The target is a Cro/C1-type HTH DNA-binding domain protein from Leptospira: MSLSIVKQEVITAIREEVKRRGLSIRGIVDISDLSYTQIQKIIFEDHPNVSLDSLLTLCEALRIPYGLYIKNKKT

The starting binder is a nanobody, numbered sequentially along its chain: QVQLVESGGGSVQAGGSLRLSCAASGSTSSIFIMGWYRQAPGKQRELVAAITDGGNTRYADFVKGRFTISRDNAKNTVYLQMNSLKPEDTAVYYCKADTLGSRPIFGDNYYWGQGTQVTVSS

Backbone model:
């Protein structure tokens, strides 16, 4: 799974939370370290140029749970 | 699936106004974003405006307050009010709808309309 696909899964989760809670972009800016422009990109762009670190930090601000692991091929 | 039908295009003189409409049908409950893109001959398709089902909006810089996007969720319809039109706005305008509930690893989940011509003469 490429990094681009992983980022899109995280973006989808963020968009679902925005929809579920009816969040405004300004409201998200107020609770996060991201700029208005970065949050607009996450909400609206196909394949935005944002780092995975920024996306996961936004998940933490929105209280979206996530976990990371590296698969062990010796099973 | 989702079908999109644009209307409201046509010819207008510079300084005039048009209102574009795009009605969605089919599996519309999953639609999160609706918006407008445009493409002039020989140019790449570009965003004009987009809106979420919760009312968050994005406008391209060239819009400069001349266009307003709005959405009627009950009708699954998005509108683009285009004021102060310029010859540079001449293009085919396409409606786009982005859906939620699909995983990105299987590709994008969005749909395009057939487009409506907007022609602005000087």

All structures and outcomes here are computed predictions, not measurements.

Does Phe32→Lys/Thr52→Val/Asp53→Ala/Gly101→Tyr help the binder stick? No, predicted binding is far worse, and the model cannot place the variant reliably. In the starting design, Phe32 in CDR1 rests against the target's Arg15, Lys19 and Ile43, while Asp53 in CDR2 forms a salt bridge with that lysine. Adding a positive charge and removing a negative one beside this basic patch may be costly.

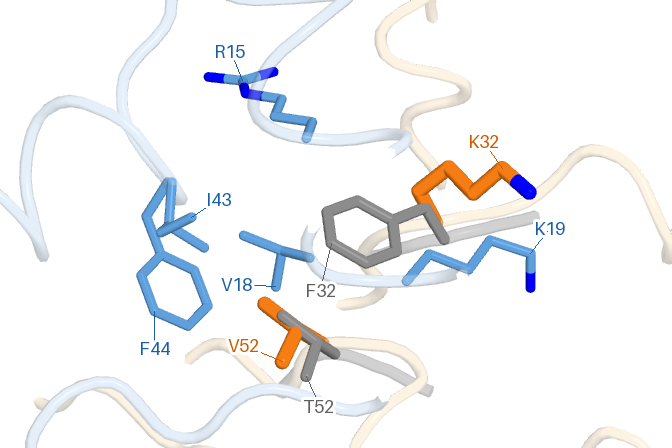
Phe32→Lys/Thr52→Val overlaid on the earlier pose near the target's Arg15, Lys19 and Phe44, with old side chains gray, new ones orange and target residues blue. Throughout, dashed lines are the polar contacts of just the one model drawn; a bond that most other predictions lack is treated as absent in the text.

What's the call on Phe32→Ile/Tyr110→Arg: keep, cut or indifferent? Cut; predicted binding falls sharply, again without a trustworthy pose. Isoleucine may not replace the broad ring at 32, though the CDR3 edit, at a position that only grazed the target's Asp46, could also be responsible.

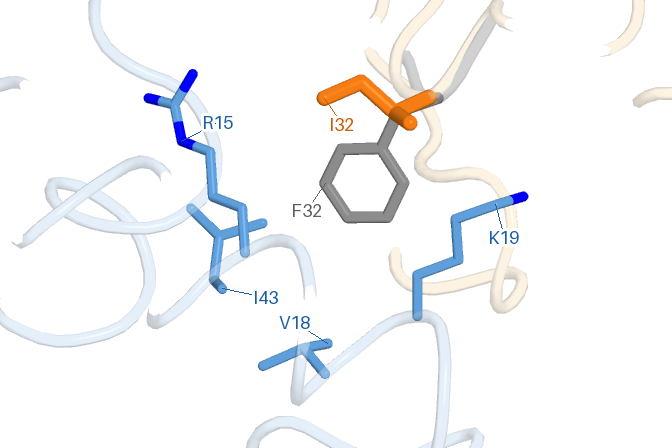
Phe32→Ile overlaid on the earlier pose, beside the target's Arg15, Val18, Lys19 and Ile43.

Is Asp53→Ser/Asn56→Asp a stronger binder than the starting design? No, it is predicted to be equivalent, so neither edit is kept. Ser53 gives up the salt bridge to the target's Lys19, but the binder's Ser29 gains a backbone hydrogen bond there, perhaps compensating. Asp56 still hydrogen-bonds to the target's backbone at Ile25, though no longer at Leu23.

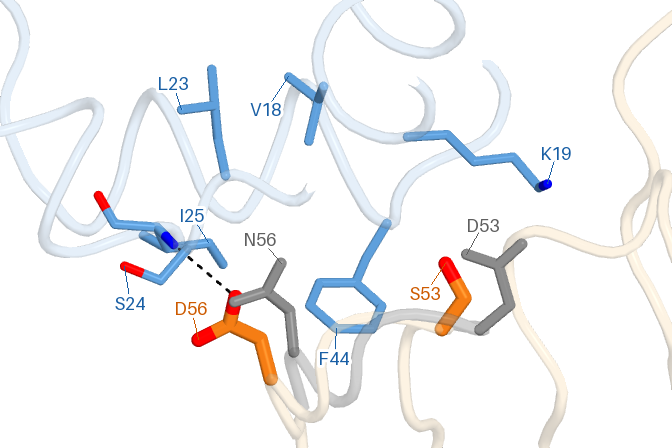
Asn56→Asp and Asp53→Ser with the target's Lys19, Leu23, Ser24 and Ile25.

Is the interaction likely to be reinforced by Arg58→Leu/Asp108→Ser? Yes, the prediction improves, and this variant becomes the current lead. Arg58 in CDR2 lay along the target's Gln40, Phe44 and Glu45, forming a salt bridge with the last. Leucine keeps just the Phe44 contact, suggesting that a nonpolar partner for this ring matters more than the charge pair. Ser108 makes no lasting contact, but its contribution cannot be separated out.

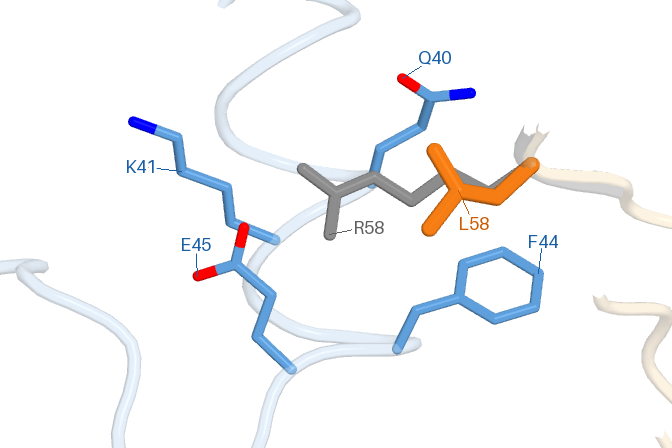
Arg58→Leu beside the target's Gln40, Phe44 and Glu45.

Is Leu58→Ser/Leu100→Arg likely to make the binder stickier? No, it is predicted to be much less sticky. Leu100 in CDR3 nestled against the target's Arg15, Glu16 and Lys19; arginine loses that fit and brings its charge near Arg15, which probably repels it. Ser58 still reaches the target's Phe44 but offers little nonpolar surface.

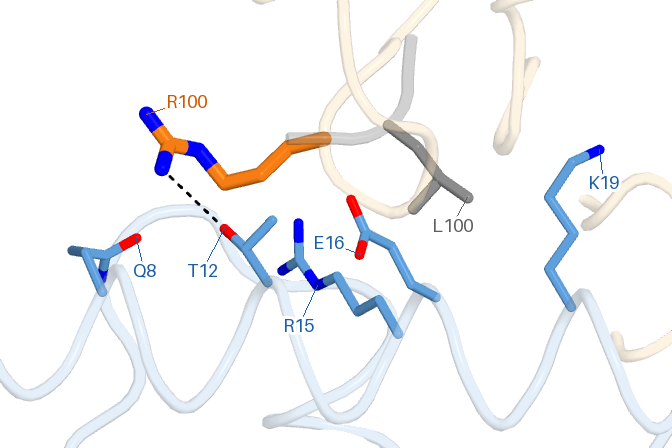
Leu100→Arg near the target's Arg15, Glu16 and Lys19.

Does Leu58→Arg/Tyr110→Asp improve the binder's hold? No, predicted binding is far worse, with no dependable pose to inspect. The variant gives up the leucine against the target's Phe44, while Tyr110 had no stable contact to lose. The contacts leave the size of the drop unexplained.

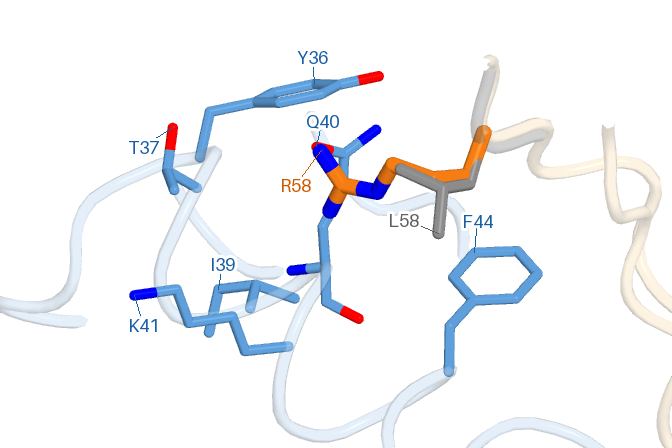
Leu58→Arg overlaid on the earlier pose, near the target's Gln40 and Phe44.

Keep, cut or indifferent on Asn56→Asp/Ser102→Gly/Phe106→Tyr/Gly107→Lys? Keep; predicted binding improves, and all four edits enter the current lead. Phe106 made no lasting contact, whereas tyrosine lies against Glu9, Thr12 and Ala13 on a target helix. Lys107 brushes that helix, Gly102 stays clear, and Asp56 holds the target's Ile25 backbone. Since Asn56→Asp appeared earlier in a neutral variant, the wider CDR3 footprint is the more plausible explanation.

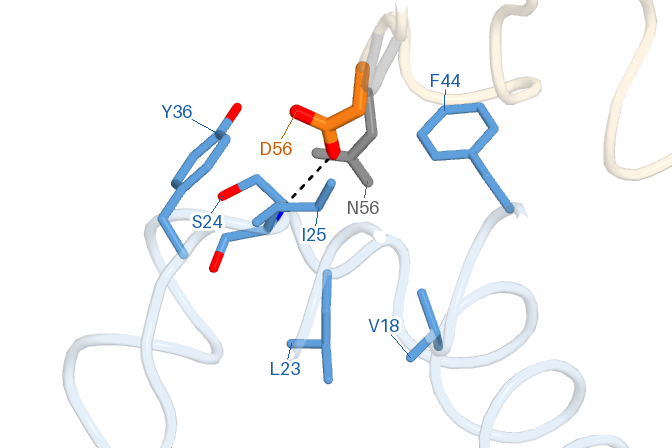
Asn56→Asp beside the target's Leu23, Ser24 and Ile25.

Is Gly54→Ala/Asp98→Leu/Tyr110→Asp a stronger binder than the current lead? Yes, it is predicted to be stronger and takes over as lead. Leu98 removes a negative charge near the target's Asp46, possibly easing repulsion, and Ala54 lightly meets the target's Leu23. The binder's Tyr106 also reaches the target's Glu16. Yet Asp110 trades a hydrogen bond to Asp46 for a like-charge encounter, so the contacts explain the gain only partly.

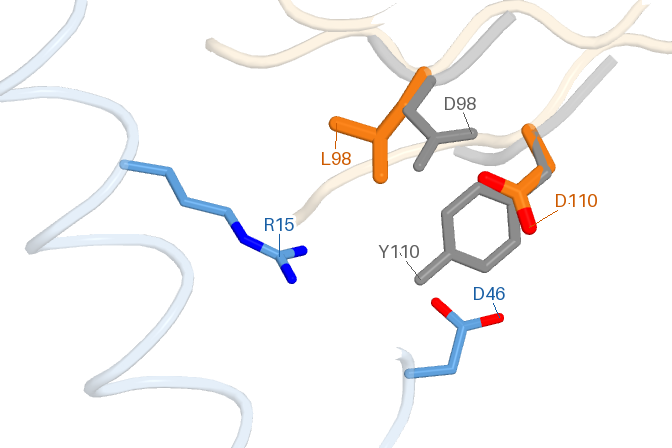
Tyr110→Asp and Asp98→Leu with the target's Arg15 and Asp46.

Would Phe32→Trp/Leu58→Ile/Tyr106→Arg/Ser108→Val reinforce the interaction? No, the prediction has it badly undermined. The bulkier Trp32 loses the target's Val18, and Arg106 retains only a glancing touch on the target's Thr12. Ile58 keeps leucine's partners, and Val108 sits clear. The salt bridge from the binder's Lys96 to the target's Asp46 also disappears, suggesting a disturbance beyond the edited sites.

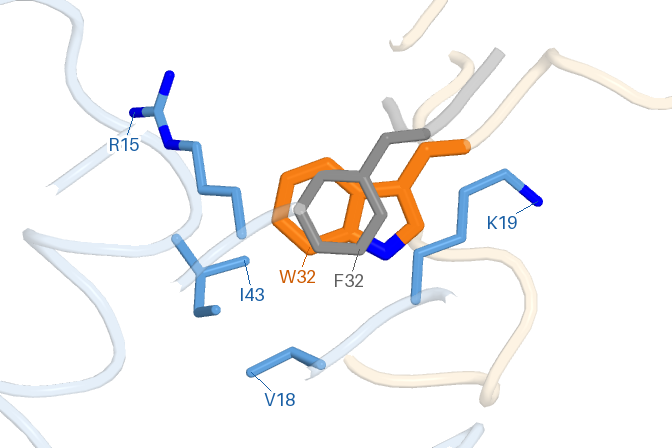
Phe32→Trp among the target's Arg15, Val18, Lys19 and Ile43.

Is Leu58→Arg/Tyr106→Phe/Lys107→Ser/Ser108→Asp likely to be stickier? No, it is expected to be far less sticky. Arg58 regains its salt bridge with the target's Glu45, but positions 106 to 108 all let go of the target. The binder's Thr57 also loses its backbone hydrogen bond to the target's Gln40. The restored charge pair apparently cannot cover these losses.

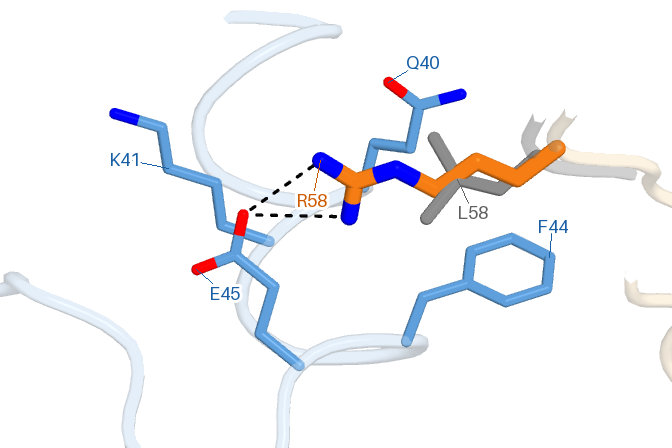
Leu58→Arg with the target's Gln40, Lys41, Phe44 and Glu45.

Does Lys96→Arg/Gly101→Asp/Arg103→Tyr make the binder stick better? No, predicted binding is worse. Arg96 preserves the salt bridge to the target's Asp46, and Asp101 preserves a backbone hydrogen bond to the target's Glu16. However, Tyr103 drops arginine's salt bridge to Glu16 just as Asp101 adds negative charge nearby, a combination that may suit this acidic spot poorly.

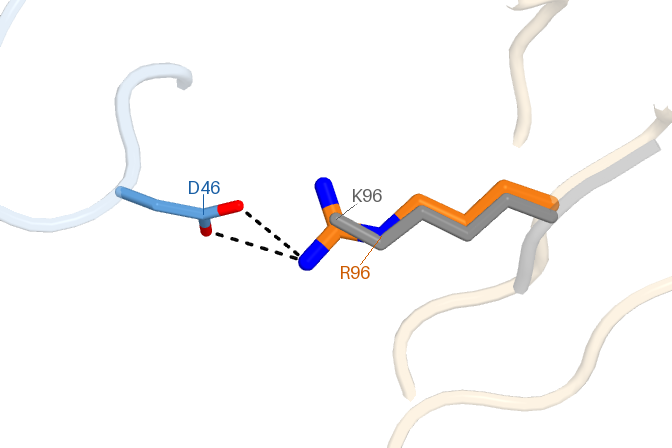
Lys96→Arg beside the target's Asp46.

What's the verdict on Asp56→His/Leu58→Val/Gly102→Val/Lys107→Asn? Cut; predicted binding worsens greatly. His56 keeps only the target's Ser24, losing Phe44 and the hydrogen bond to Ile25, while the shorter Val58 no longer reaches the target's Gln40. Backbone hydrogen bonds from the binder's Thr57 and Gly101 vanish too. The edits at 102 and 107 disturb only faint contacts, so a loosened CDR2 is a reasonable suspect.

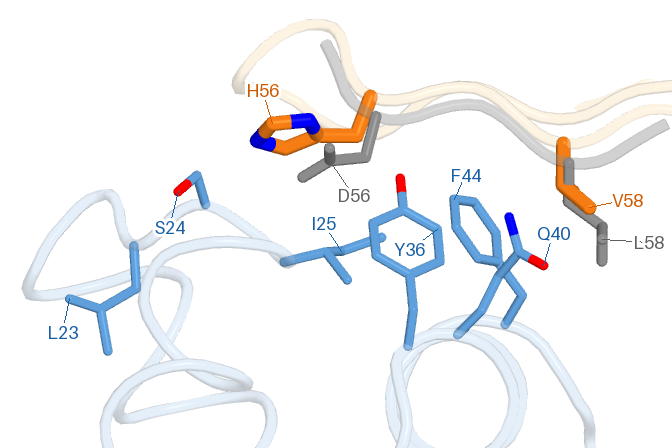
Asp56→His and Leu58→Val near the target's Ser24, Ile25, Gln40 and Phe44.

Does Ser30→Gly/Arg103→Gly bind more strongly than the current lead? No, the two are predicted to be equivalent, and the lead stays. Position 30 skims the target's Lys19 either way. Gly103 abandons the salt bridge to the target's Glu16, so that pairing looks dispensable, and its loss alone probably does not explain the decline in the Tyr103 variant.

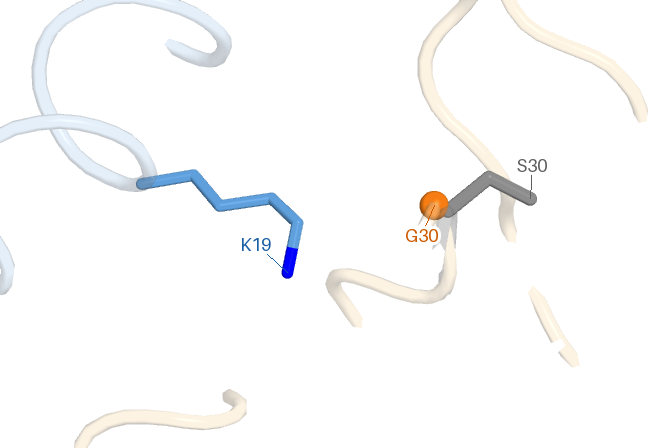
Ser30→Gly next to the target's Lys19.

Is the interface likely to be reinforced by Ile105→Asn/Asn109→Tyr? No, it is predicted to hold about as well as before, and neither edit is adopted. Asn105 loses isoleucine's contact with the target's Glu9, while the binder's Gly102 gains a backbone hydrogen bond to the target's Glu16. Position 109 stays off the target. This stretch of CDR3 appears forgiving.

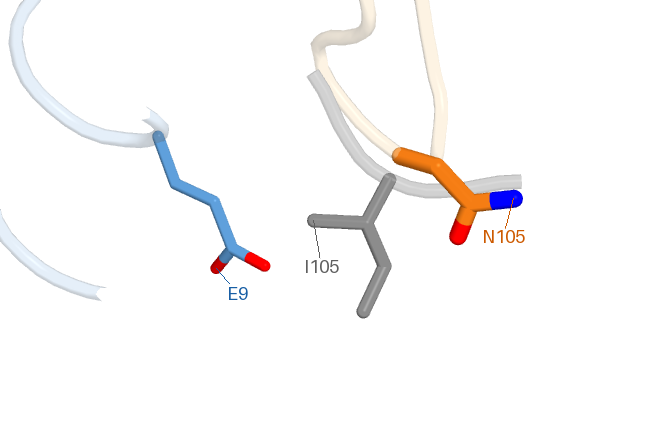
Ile105→Asn beside the target's Glu9.

Is Ser29→Asp/Leu100→Met/Gly102→Arg likely to add stickiness? No, the variant is predicted to be less sticky. Asp29 retains the backbone hydrogen bond to the target's Lys19, and Met100 keeps leucine's partners while adding the target's Thr12. But Arg102 hardly engages, and the binder's Gly101 loses its hydrogen bond to the target's Glu16. That bond also disappeared with Val102, hinting that the loop prefers a small residue here.

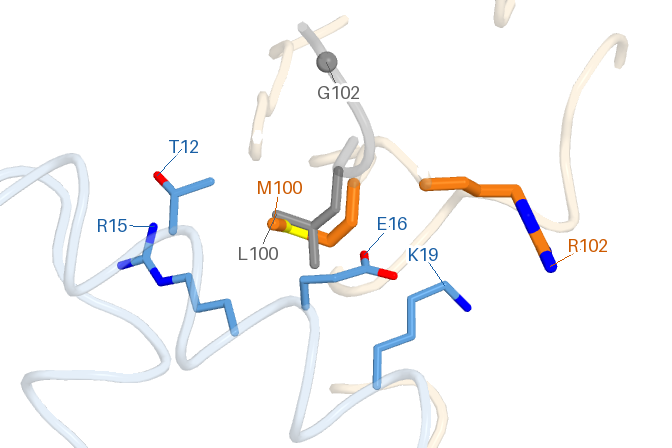
Leu100→Met and Gly102→Arg with the target's Thr12, Arg15, Glu16 and Lys19.

Does Ile33→Ala/Leu58→Arg/Tyr106→Phe help the binder hold on? No, predicted binding is far worse. Ala33 in CDR1 is too short to reach the target's Phe44 as isoleucine did, and Arg58's salt bridge to the target's Glu45 again brings no rescue. Phe106 once more leaves the helix, suggesting that tyrosine's hydroxyl helps seat the loop, although no variant tests this alone.

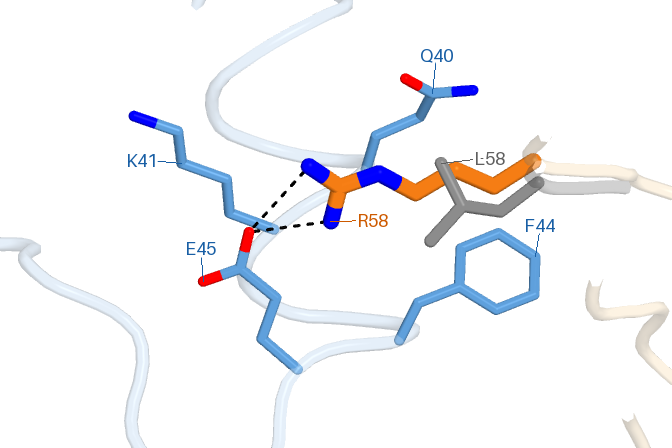
Leu58→Arg alongside the target's Gln40, Phe44 and Glu45.

The best design overall carries Gly54→Ala/Asn56→Asp/Arg58→Leu/Asp98→Leu/Ser102→Gly/Phe106→Tyr/Gly107→Lys/Asp108→Ser/Tyr110→Asp. It is predicted to bind far better than the start, with a confidently modelled interface.

Its sequence is: QVQLVESGGGSVQAGGSLRLSCAASGSTSSIFIMGWYRQAPGKQRELVAAITDAGDTLYADFVKGRFTISRDNAKNTVYLQMNSLKPEDTAVYYCKALTLGGRPIYKSNDYWGQGTQVTVSS

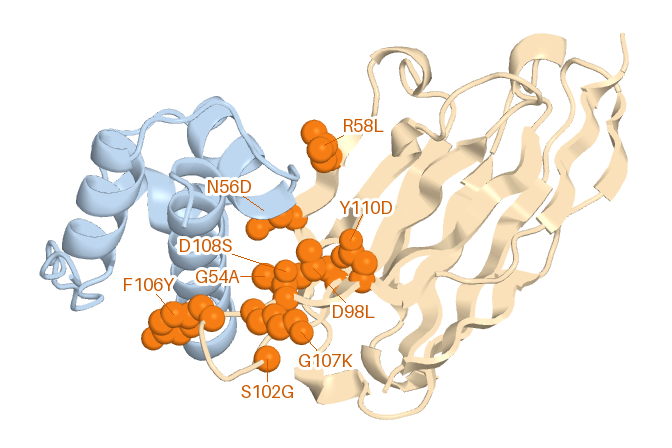
The whole final complex, with the target pale blue, the binder pale orange and side chains that differ from the start as orange spheres.

So what does this target want? Because the edits came in groups, each preference is an inference. The predictions favor nonpolar cover for the target's Phe44, supplied by the binder's Ile33, Ala50, Thr52 and Leu58. They favor the binder's Phe32 and Leu100 against the target's Arg15 and Lys19, whose long side chains offer greasy stems beneath their charges. Tyrosine suits binder position 106, along the target's Thr12, Ala13 and Glu16. Among polar contacts, the predictions favor aspartate or asparagine at binder position 56 for the target's Ile25 backbone, a positive residue at 96 for the target's Asp46, and glycines at 101 and 102 in the loop beside the target's Glu16.

Binder positions 30, 103, 105 and 109 look more flexible. The predictions argue against positive charge at 32 or 100, shrinking Ile33, putting histidine at 56, replacing Tyr106, or trading Leu58 for a salt bridge.